The target is a Cro/C1-type helix-turn-helix domain protein.

Target sequence: MTTTYKKARLRAKLKLADASEIIGIDEKDLGRIEKGIVKPSLFILKRMAYKYRVTTDYLLGVQL

Starting antibody Fv, numbered sequentially along VH and along VL: VH: EVQLVQSGAEVKKPGSSVKVSCKASGYTLNNYAISWVRQAPGQGLEWMGVIVPIFGITNYAQKFQGRVTITADESTSTAYMELSSLRSEDTAVYYCARWSLLIDDSEIYWGQGTLVTVSS VL: NFMLTQPHSVSESPGKTVTISCTRSSGSIGFGGVQWYQQRPGSAPTTVIYENNKRQSGVPDRFSGSIDSSSNSASLTISGLKTEDEADYYCQSSGISLGDQVFGGGTKLTVL

Computed backbone of the complex, before any changes:
């Protein structure tokens, strides 16, 4: 099942390499976040939300 | 007005537990994280862990894994930190800090601190 | 794991400018965002800078934060030093994970 992190990246039409560059983390680490292996730091979470133009709530998987 | 108000000072014996509270006033815990930091006398700041209350997400520093439990009660806007198996080196001032999940509200606010003294 | 290294103490005269460094041991300094906290004796920390270079509300603009990728460090710069700036200053940053939060050892600023 695709995580909300991966869904947000795909919705933003970004390849993994391009997303990792604008977020400022390695592709391996972004992949681990997308697989649910790592819970991102608050700084990374907010940067992903900003770059993907979504909310942090969306990335964490809560529907309000 | 946003404030973090912590419970009062405690004196504890070795081997016991302490539970410190941190109440947010002026807002609910939605879209915020509460972290816990301690400072032993004459020492620097040491990270203990964090909770994101709305999602029930916690993460603890490796040093405290197995001894610390961080919880929250959203209905009272209160976070808690419980440290078990206390030792004299756990004597410290314990702080809570509020972090924002909101992109446009990124300021960090601190509680006043709670002194926990563990005397042998 | 990474460490943040700060000088133990710095001093400077009123009216002058001081810079406090914070060097990251591994991984990029810009990776996790850098915060700076001020702590006066007997008091709780207060936030001066968050997310590398943003000032907390109420902090004078003579306080600034910056990142230098070439030295893998962050800096807190205080211009127009005042005696009330005498305090301990801590940098703090994070790794990838929610739980990878690290503080520097702190710097005692003396204003003579």
């Amino acid at each position: 099942m695709t995580t909300t992190y991966k869904k947000a990246r795909l919705r933003a039409k970004l390849k993994l390499a391009d997303a990792s560059e604008i977020i400022g983390i390695d592709e391996k680490d972004l992949g681990r976040i997308e697989k649910g292996i790592v819970k991102p730091s608050l700084f990374i979470l907010k940067r992903m939300a900003y770059k993907y133009r979504v909310t942090t709530d969306y990335l964490l998987g809560v529907q309000l | 007005e946003v404030q973090l108000v912590q419970s009062g000072a405690e004196v504890k014996k070795p081997g016991s537990s302490v539970k410190v509270s941190c109440k947010a006033s002026g807002y609910t815990l939605n879209n915020y994280a509460i972290s816990w930091v301690r400072q032993a006398p004459g020492q620097g700041l040491e990270w203990m862990g964090v909770i994101v209350p709305i999602f029930g997400i916690t993460n603890y520093a490796q040093k405290f894994q197995g001894r610390v439990t961080i919880t929250a009660d959203e209905s009272t806007s209160t976070a808690y930190m419980e440290l078990s198996s206390l030792r004299s080196e756990d004597t410290a001032v314990y702080y809570c800090a509020r972090w924002s999940l909101l992109i446009d509200d990124s300021e960090i606010y601190w509680g006043q601190g709670t002194l926990v003294t563990v005397s042998s | 794991n990474f460490m943040l290294t700060q000088p133990h103490s710095v001093s400077e005269s009123p009216g002058k400018t001081v810079t406090i460094s914070c060097t990251r041991s591994s991984g990029s300094i810009g990776f996790g965002g850098v915060q700076w906290y001020q702590q006066r004796p007997g008091s709780a920390p207060t936030t001066v800078i968050y997310e590398n270079n943003k000032r907390q509300s109420g902090v004078p603009d003579r306080f600034s934060g910056s990142i230098d990728s070439s030295s893998n460090s962050a800096s807190l710069t205080i211009s127009g030093l005042k005696t009330e700036d005498e305090a301990d200053y801590y940098c703090q940053s994070s790794g990838i994970s929610l739980g990878d939060q690290v503080f520097g050892g702190g710097t005692k600023l003396t204003v003579l």

All structures, and all judgments of whether a mutation helps, harms or preserves binding, are computed rather than measured.

In the VL Ser97 to Trp variant, predicted recognition of the target is poorer than in the starting design, which remains the baseline. The serine, in CDR-L3, only grazes the target loop from Val38 to Ser41. Tryptophan packs against target Asp29, Ile33 and Val38, but VL Phe31 loses its contact with target Ile25. The large ring may make its new contacts at the expense of the fit nearby.

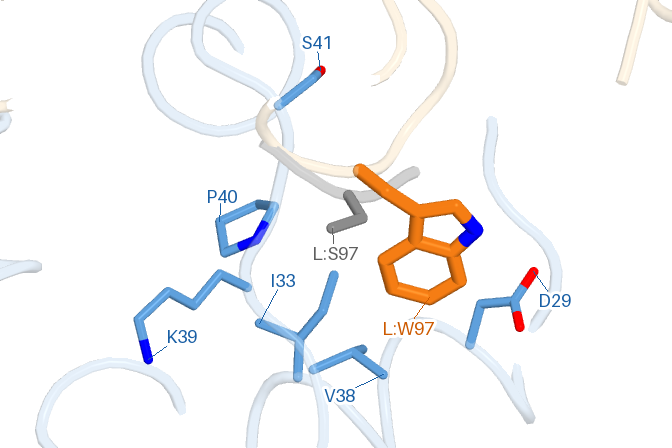
VL Ser97 to Trp, with the old side chain in gray, the new one in orange, and target residues including Asp29, Ile33 and Val38 in blue. Throughout, dashed lines are the polar contacts of just the one model drawn; the text counts only contacts that most of the models share.

VL Leu98 to Val is modelled as roughly equivalent to the baseline and is not adopted. Either residue at this CDR-L3 position makes a backbone-to-backbone hydrogen bond with target Lys39, but the shorter valine does not reach target Leu42. VH Leu101 now packs against Leu42, which may compensate. Elsewhere, VH Ile103 gains contact with target Lys46, and VH Phe55 loses target Val62.

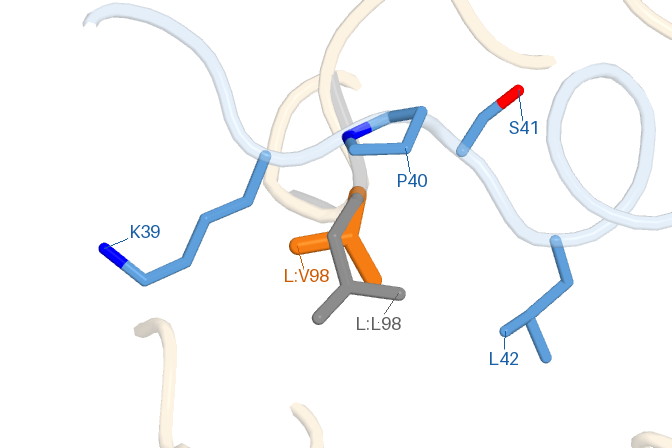
VL Leu98 to Val beside target Lys39, Pro40, Ser41 and Leu42.

As for VL Gly32 to Glu, the antibody is predicted to bind worse, so glycine stays. This CDR-L1 residue lies at the edge of target Phe43. The glutamate variant cannot be placed reliably on the target, so there are no new contacts to interpret, although a charged group would plausibly be a poor partner for that hydrophobic ring.

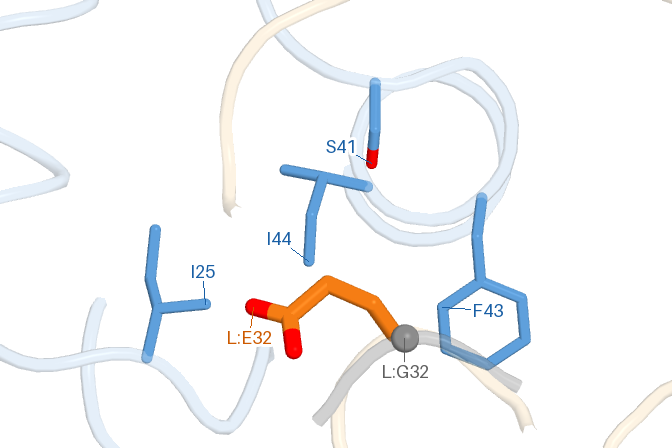
VL Gly32 to Glu with target Ile25, Ser41, Phe43 and Ile44.

In silico, the affinity of the VL Ser94 to Asn variant declines relative to the baseline, and the mutation is dropped. The CDR-L3 serine lightly touches target Ser41 and Phe43. Asparagine is also polar but needs more room, which may be lacking here. Its modelled position is too uncertain to confirm this.

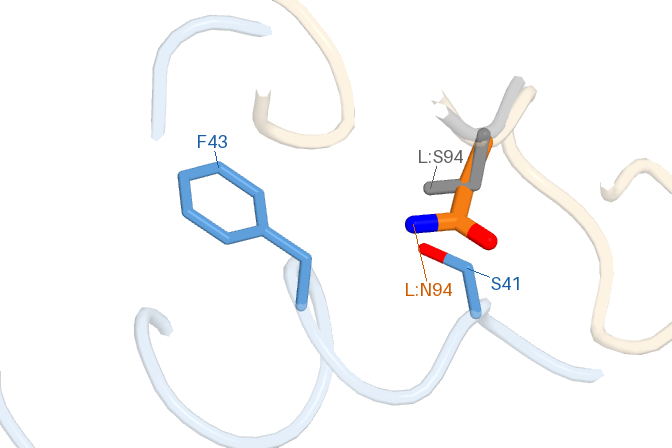
VL Ser94 to Asn near target Ser41 and Phe43.

Taken on its own, VH Leu102 to Ser is predicted to favor binding, and this design becomes the baseline. Both residues, in CDR-H3, make only marginal contact with target Lys46. The differences arise elsewhere: VH Asn31 gains a hydrogen bond to target Asp57, and VH Ile103 trades packing on target Ala49 for Lys46. A leucine with so little to pack against probably contributes little, and a polar replacement may let the loop settle more favorably.

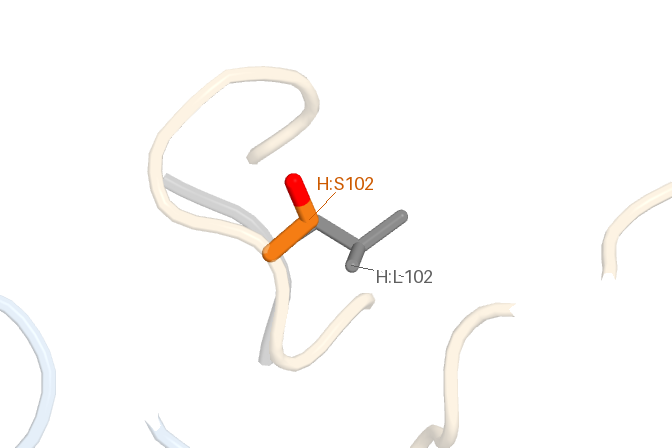
Close-up of VH Leu102 to Ser.

In the VL Gly95 to Asn variant, computed recognition of the target is far poorer, and glycine is kept. The backbone of this CDR-L3 glycine forms a hydrogen bond with target Ser41, whereas the variant yields no dependable binding geometry. Glycine fits tight spaces and backbone angles that most residues cannot, and either property could matter here.

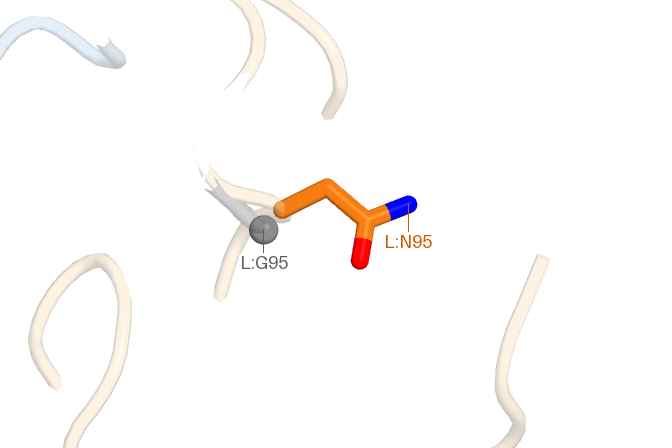
Close-up of VL Gly95 to Asn.

Compared with the baseline, VL Ser97 to Gln gives weaker predicted binding and is set aside. Glutamine packs against target Val38, where serine only brushes the loop from Val38 to Ser41. The contacts alone do not explain the decline, but together with the tryptophan result it suggests that this position prefers a small side chain.

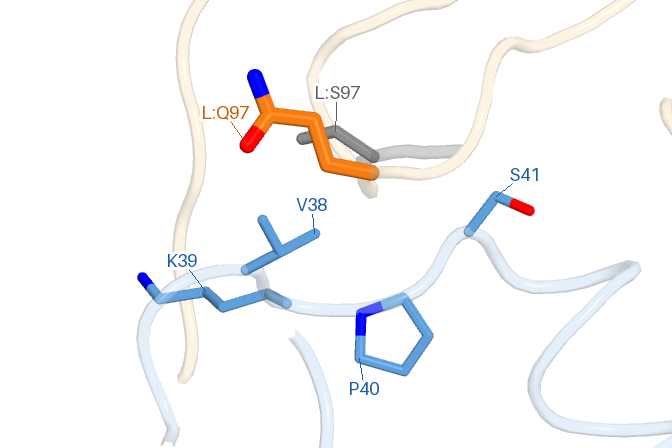
VL Ser97 to Gln alongside target Val38 through Ser41.

As for VL Gly32 to Phe, the antibody ends up binding far better in the model, and the mutation joins VH Ser102 in the baseline. Glycine scarcely reaches target Phe43, but phenylalanine packs directly against it. CDR-H3 adjusts too: the backbones of VH Ser102 and Asp105 gain hydrogen bonds to target Lys46, and VH Ile103 shifts from Lys46 back to target Ala49. A salt bridge between VL Glu51 and target Lys46 is lost. Aromatic packing and the new hydrogen bonds probably outweigh that loss, and the contrast with glutamate suggests that position 32 needs hydrophobic character as well as reach.

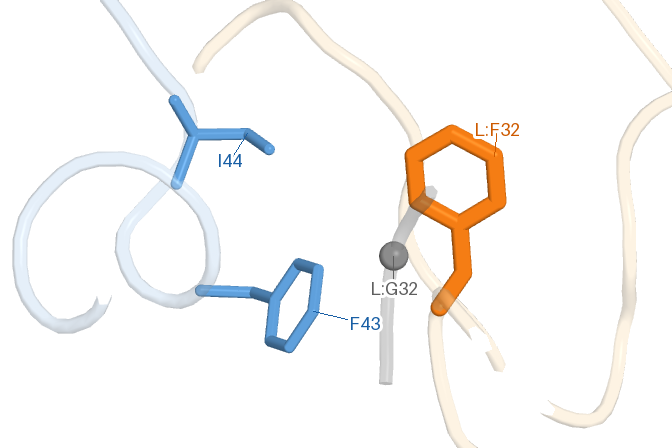
VL Gly32 to Phe with target Phe43 and Ile44.

In silico, affinity falls below the baseline with VH Ser100 to Asn, so serine is retained. This CDR-H3 position keeps its own backbone hydrogen bond to target Lys46, but those from VH Ser102 and Asp105 disappear. VH Ser106 gains a hydrogen bond to that lysine and VH Phe55 meets target Gly61, apparently without making up the difference. The larger side chain may distort the loop around the lysine.

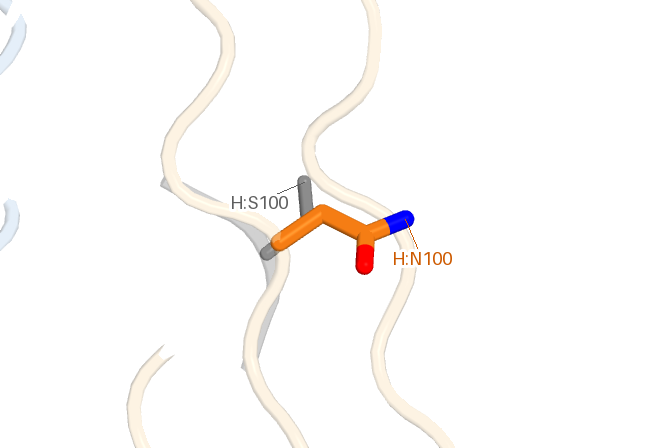
Close-up of VH Ser100 to Asn.

By itself, VL Gly95 to Asp is predicted to disfavor binding strongly and is not carried forward. As with asparagine, a glycine hydrogen-bonded through its backbone to target Ser41 gives way to a residue that cannot be positioned with confidence. Because the neutral and charged replacements both fare so badly, crowding or backbone strain is a likelier cause than charge.

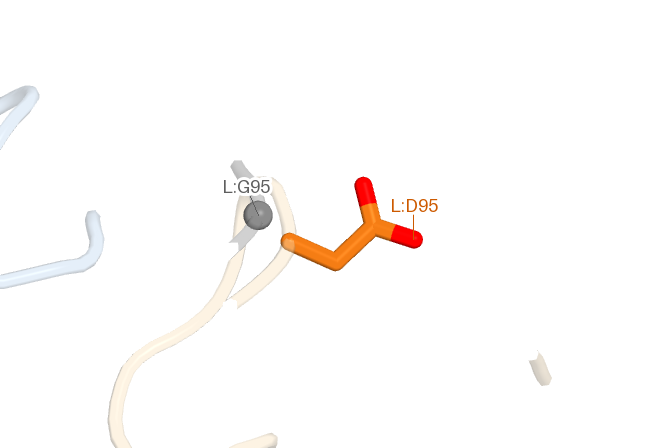
Close-up of VL Gly95 to Asp.

In the VH Ser106 to Trp variant, predicted recognition of the target is intact but no better, and the baseline stands. The CDR-H3 serine has only slight contact with target Lys46, while tryptophan lies against both Lys46 and Phe43 of the target. Meanwhile, VH Leu101 loses its packing on target Leu42. There seems to be room for a large ring, but the gain and the loss may cancel.

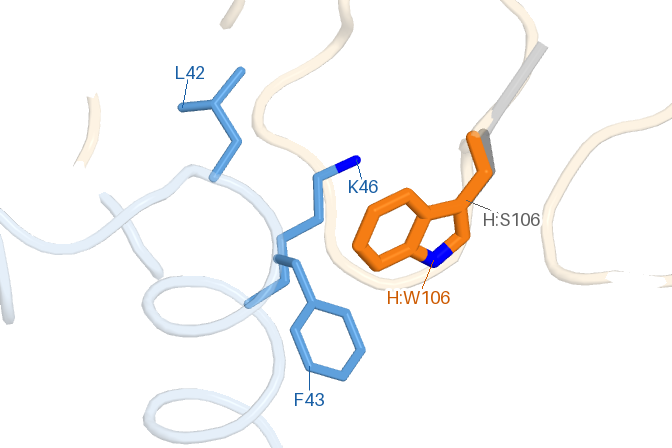
VH Ser106 to Trp with target Leu42, Phe43 and Lys46.

Against the present baseline, VL Ser97 to Trp gives far weaker computed binding, and serine stays. Tryptophan again replaces light contact along the target loop with packing on target Asp29, Ile33 and Val38. Nearby, VL Phe31 loses target Ile25 and VL Ile96 loses target Asp29, while VH Asp105 gives up its backbone hydrogen bond to target Lys46. New contacts from VH Ile57, VH Ser106 and VL Ile96, to target Lys39, Lys46 and Ser41 respectively, do not rescue the design. Bulk here seems to displace neighbors from useful packing.

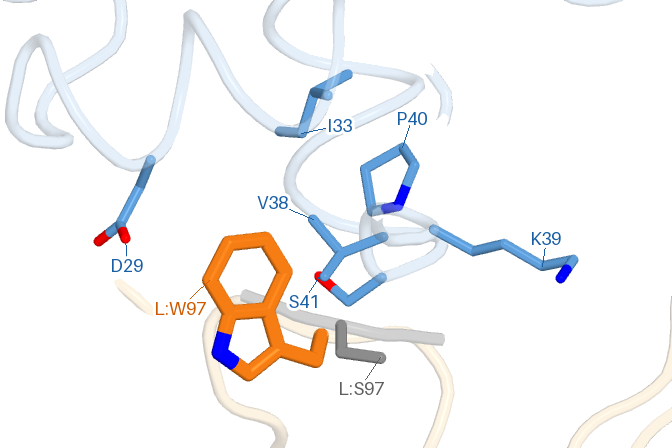
VL Ser97 to Trp among target Asp29, Ile33 and Val38 through Ser41.

As for VH Ser102 to Gln, the antibody is expected to bind about as well as before, and serine remains in the baseline. The hydrogen bond to target Lys46 comes from the backbone and survives the mutation, while VH Ile57 gains packing on target Lys39. Read alongside the leucine result, this suggests that polarity matters more than length at position 102.

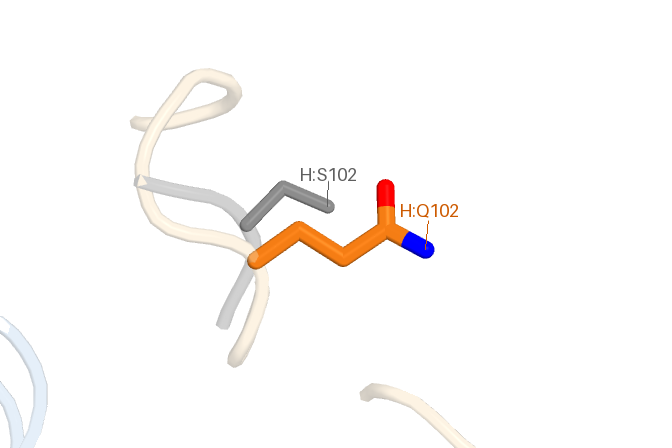
Close-up of VH Ser102 to Gln.

In silico, the affinity of the VL Phe31 to Trp variant drops far below the baseline, and the mutation is rejected. The CDR-L1 phenylalanine sits in a largely hydrophobic patch formed by target Ile23, Gly24, Ile25, Phe43, Ile44 and Arg47. Tryptophan keeps only Ile23, Gly24 and Arg47. VL Phe32 also loses target Phe43, and the backbones of VH Ser102 and Asp105 release target Lys46, although VL Glu51 now touches Phe43 and VH Ser106 bonds to the lysine. The larger ring probably cannot seat as deeply, and so disturbs the surrounding interface.

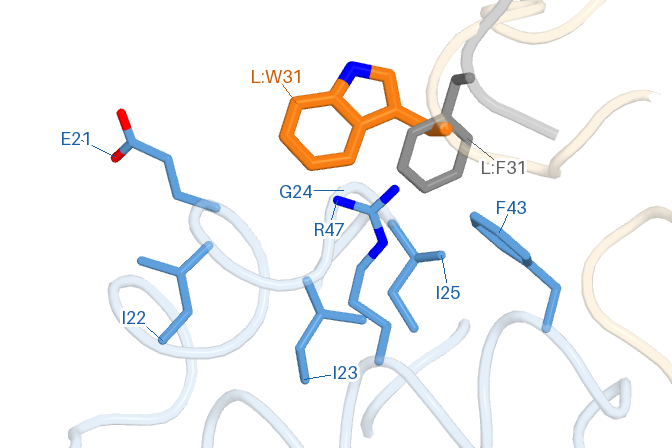
VL Phe31 to Trp with target Glu21 through Ile25, Phe43 and Arg47.

Taken alone, VL Phe31 to Thr appears to disfavor binding in the model, so phenylalanine is kept. Of the same target patch, threonine reaches only Gly24. VL Phe32 shifts from target Phe43 to Ile44, and the backbone bonds from VH Ser102 and Asp105 to target Lys46 are again lost. VH Ser106 gains a bond to that lysine, and VH Ile57 contacts target Lys39. With both a larger and a smaller residue falling short, phenylalanine seems well matched to the patch.

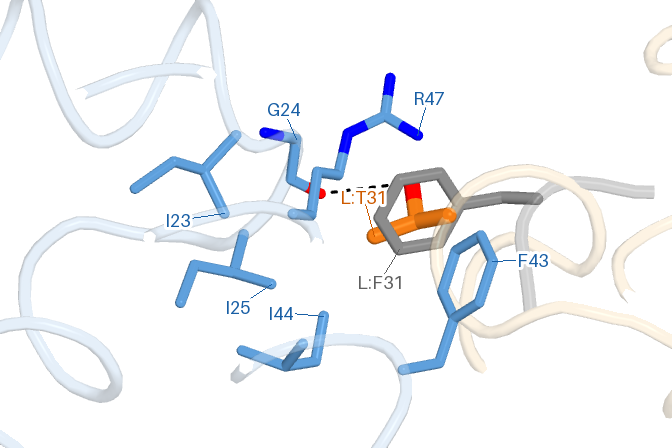
VL Phe31 to Thr with target Ile23 through Ile25, Phe43, Ile44 and Arg47.

In the VH Phe55 to Lys variant, predicted recognition of the target is better, and the design becomes the baseline. The CDR-H2 phenylalanine rests on target Asp57 and Leu60, whereas lysine lies against target Val62. VH Ile54 also gains contact with Val62 and VH Ile57 with target Lys39, while VH Leu101 loses target Leu42. The flexible lysine may let CDR-H2 fit more closely. Its positive charge could also suit the neighborhood of target Asp57, although no salt bridge is modelled.

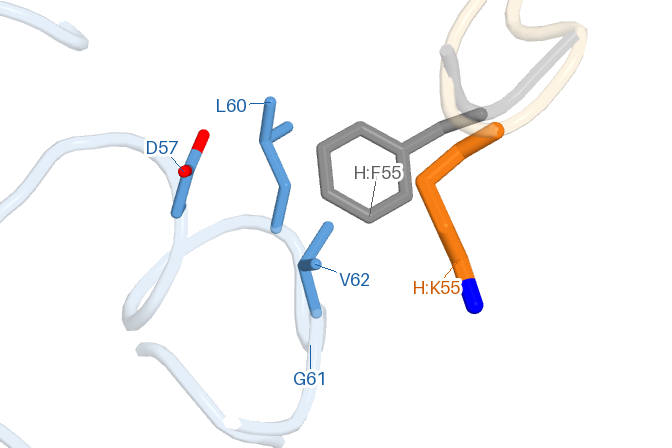
VH Phe55 to Lys with target Asp57, Leu60, Gly61 and Val62.

Set against this baseline, VL Leu98 to Val is predicted to bind more weakly, and leucine stays. Valine preserves the backbone hydrogen bond and packing with target Lys39 but loses leucine's packing on target Ser41 and Leu42. The same mutation is about neutral in the starting design, where VH Leu101 picks up Leu42. No such contact appears here, which may explain why the cost depends on the background.

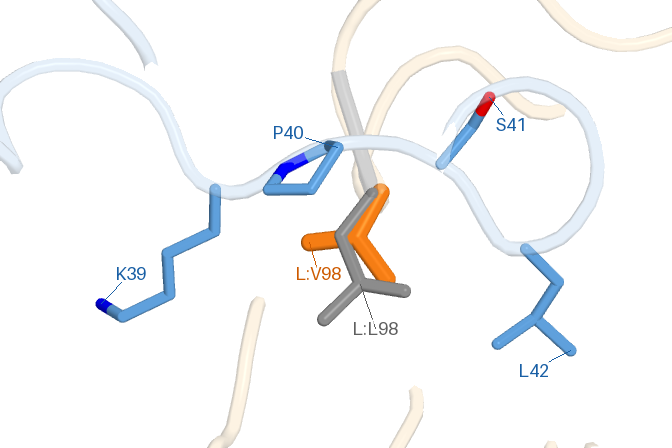
VL Leu98 to Val next to target Lys39 through Leu42.

The best design of the series combines VH Leu102 to Ser, VL Gly32 to Phe and VH Phe55 to Lys. It is predicted to bind far better than the starting design, and its interface is modelled with confidence.

Final sequence: VH: EVQLVQSGAEVKKPGSSVKVSCKASGYTLNNYAISWVRQAPGQGLEWMGVIVPIKGITNYAQKFQGRVTITADESTSTAYMELSSLRSEDTAVYYCARWSLSIDDSEIYWGQGTLVTVSS VL: NFMLTQPHSVSESPGKTVTISCTRSSGSIGFFGVQWYQQRPGSAPTTVIYENNKRQSGVPDRFSGSIDSSSNSASLTISGLKTEDEADYYCQSSGISLGDQVFGGGTKLTVL

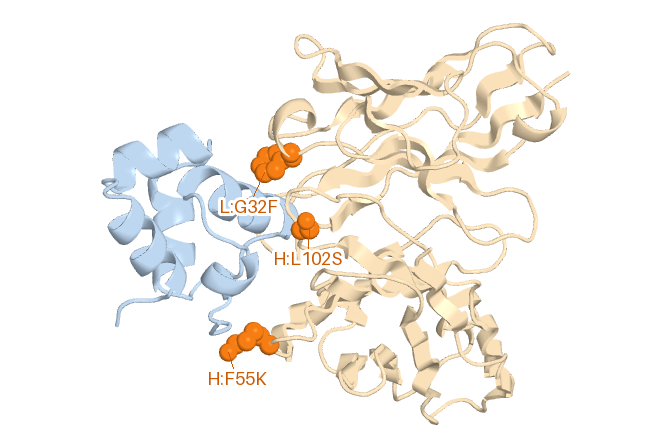
The whole final complex, with the target in pale blue, the antibody in pale orange, and side chains that differ from the start as orange spheres.

Against this target, the predictions favor adjacent phenylalanines in CDR-L1. VL Phe31 fills the patch around target Ile25, Phe43 and Ile44, and VL Phe32 adds packing on Phe43. In CDR-L3, they favor backbone hydrogen bonds from VL Gly95, Ile96 and Leu98 to the target loop at Lys39 and Ser41. That arrangement does best with glycine at VL 95, small serines at VL 94 and 97, and a leucine at VL 98 long enough to reach target Leu42.

In VH, the predictions favor a CDR-H3 that holds target Lys46 through the backbones of Ser100, Ser102 and Asp105, while VH Trp99 covers target Leu42 and VH Ile103 covers target Ala49 and Tyr50. Serine suits VH 100, a polar residue suits VH 102, and VH 106 accepts either serine or tryptophan. At VH 55, lysine is preferred to phenylalanine. The changes to avoid are a negative charge at VL 32, a larger ring or a small polar residue at VL 31, a shorter side chain at VL 98, and added bulk at VL 94, 95 and 97 or VH 100, even when that bulk makes new contacts of its own.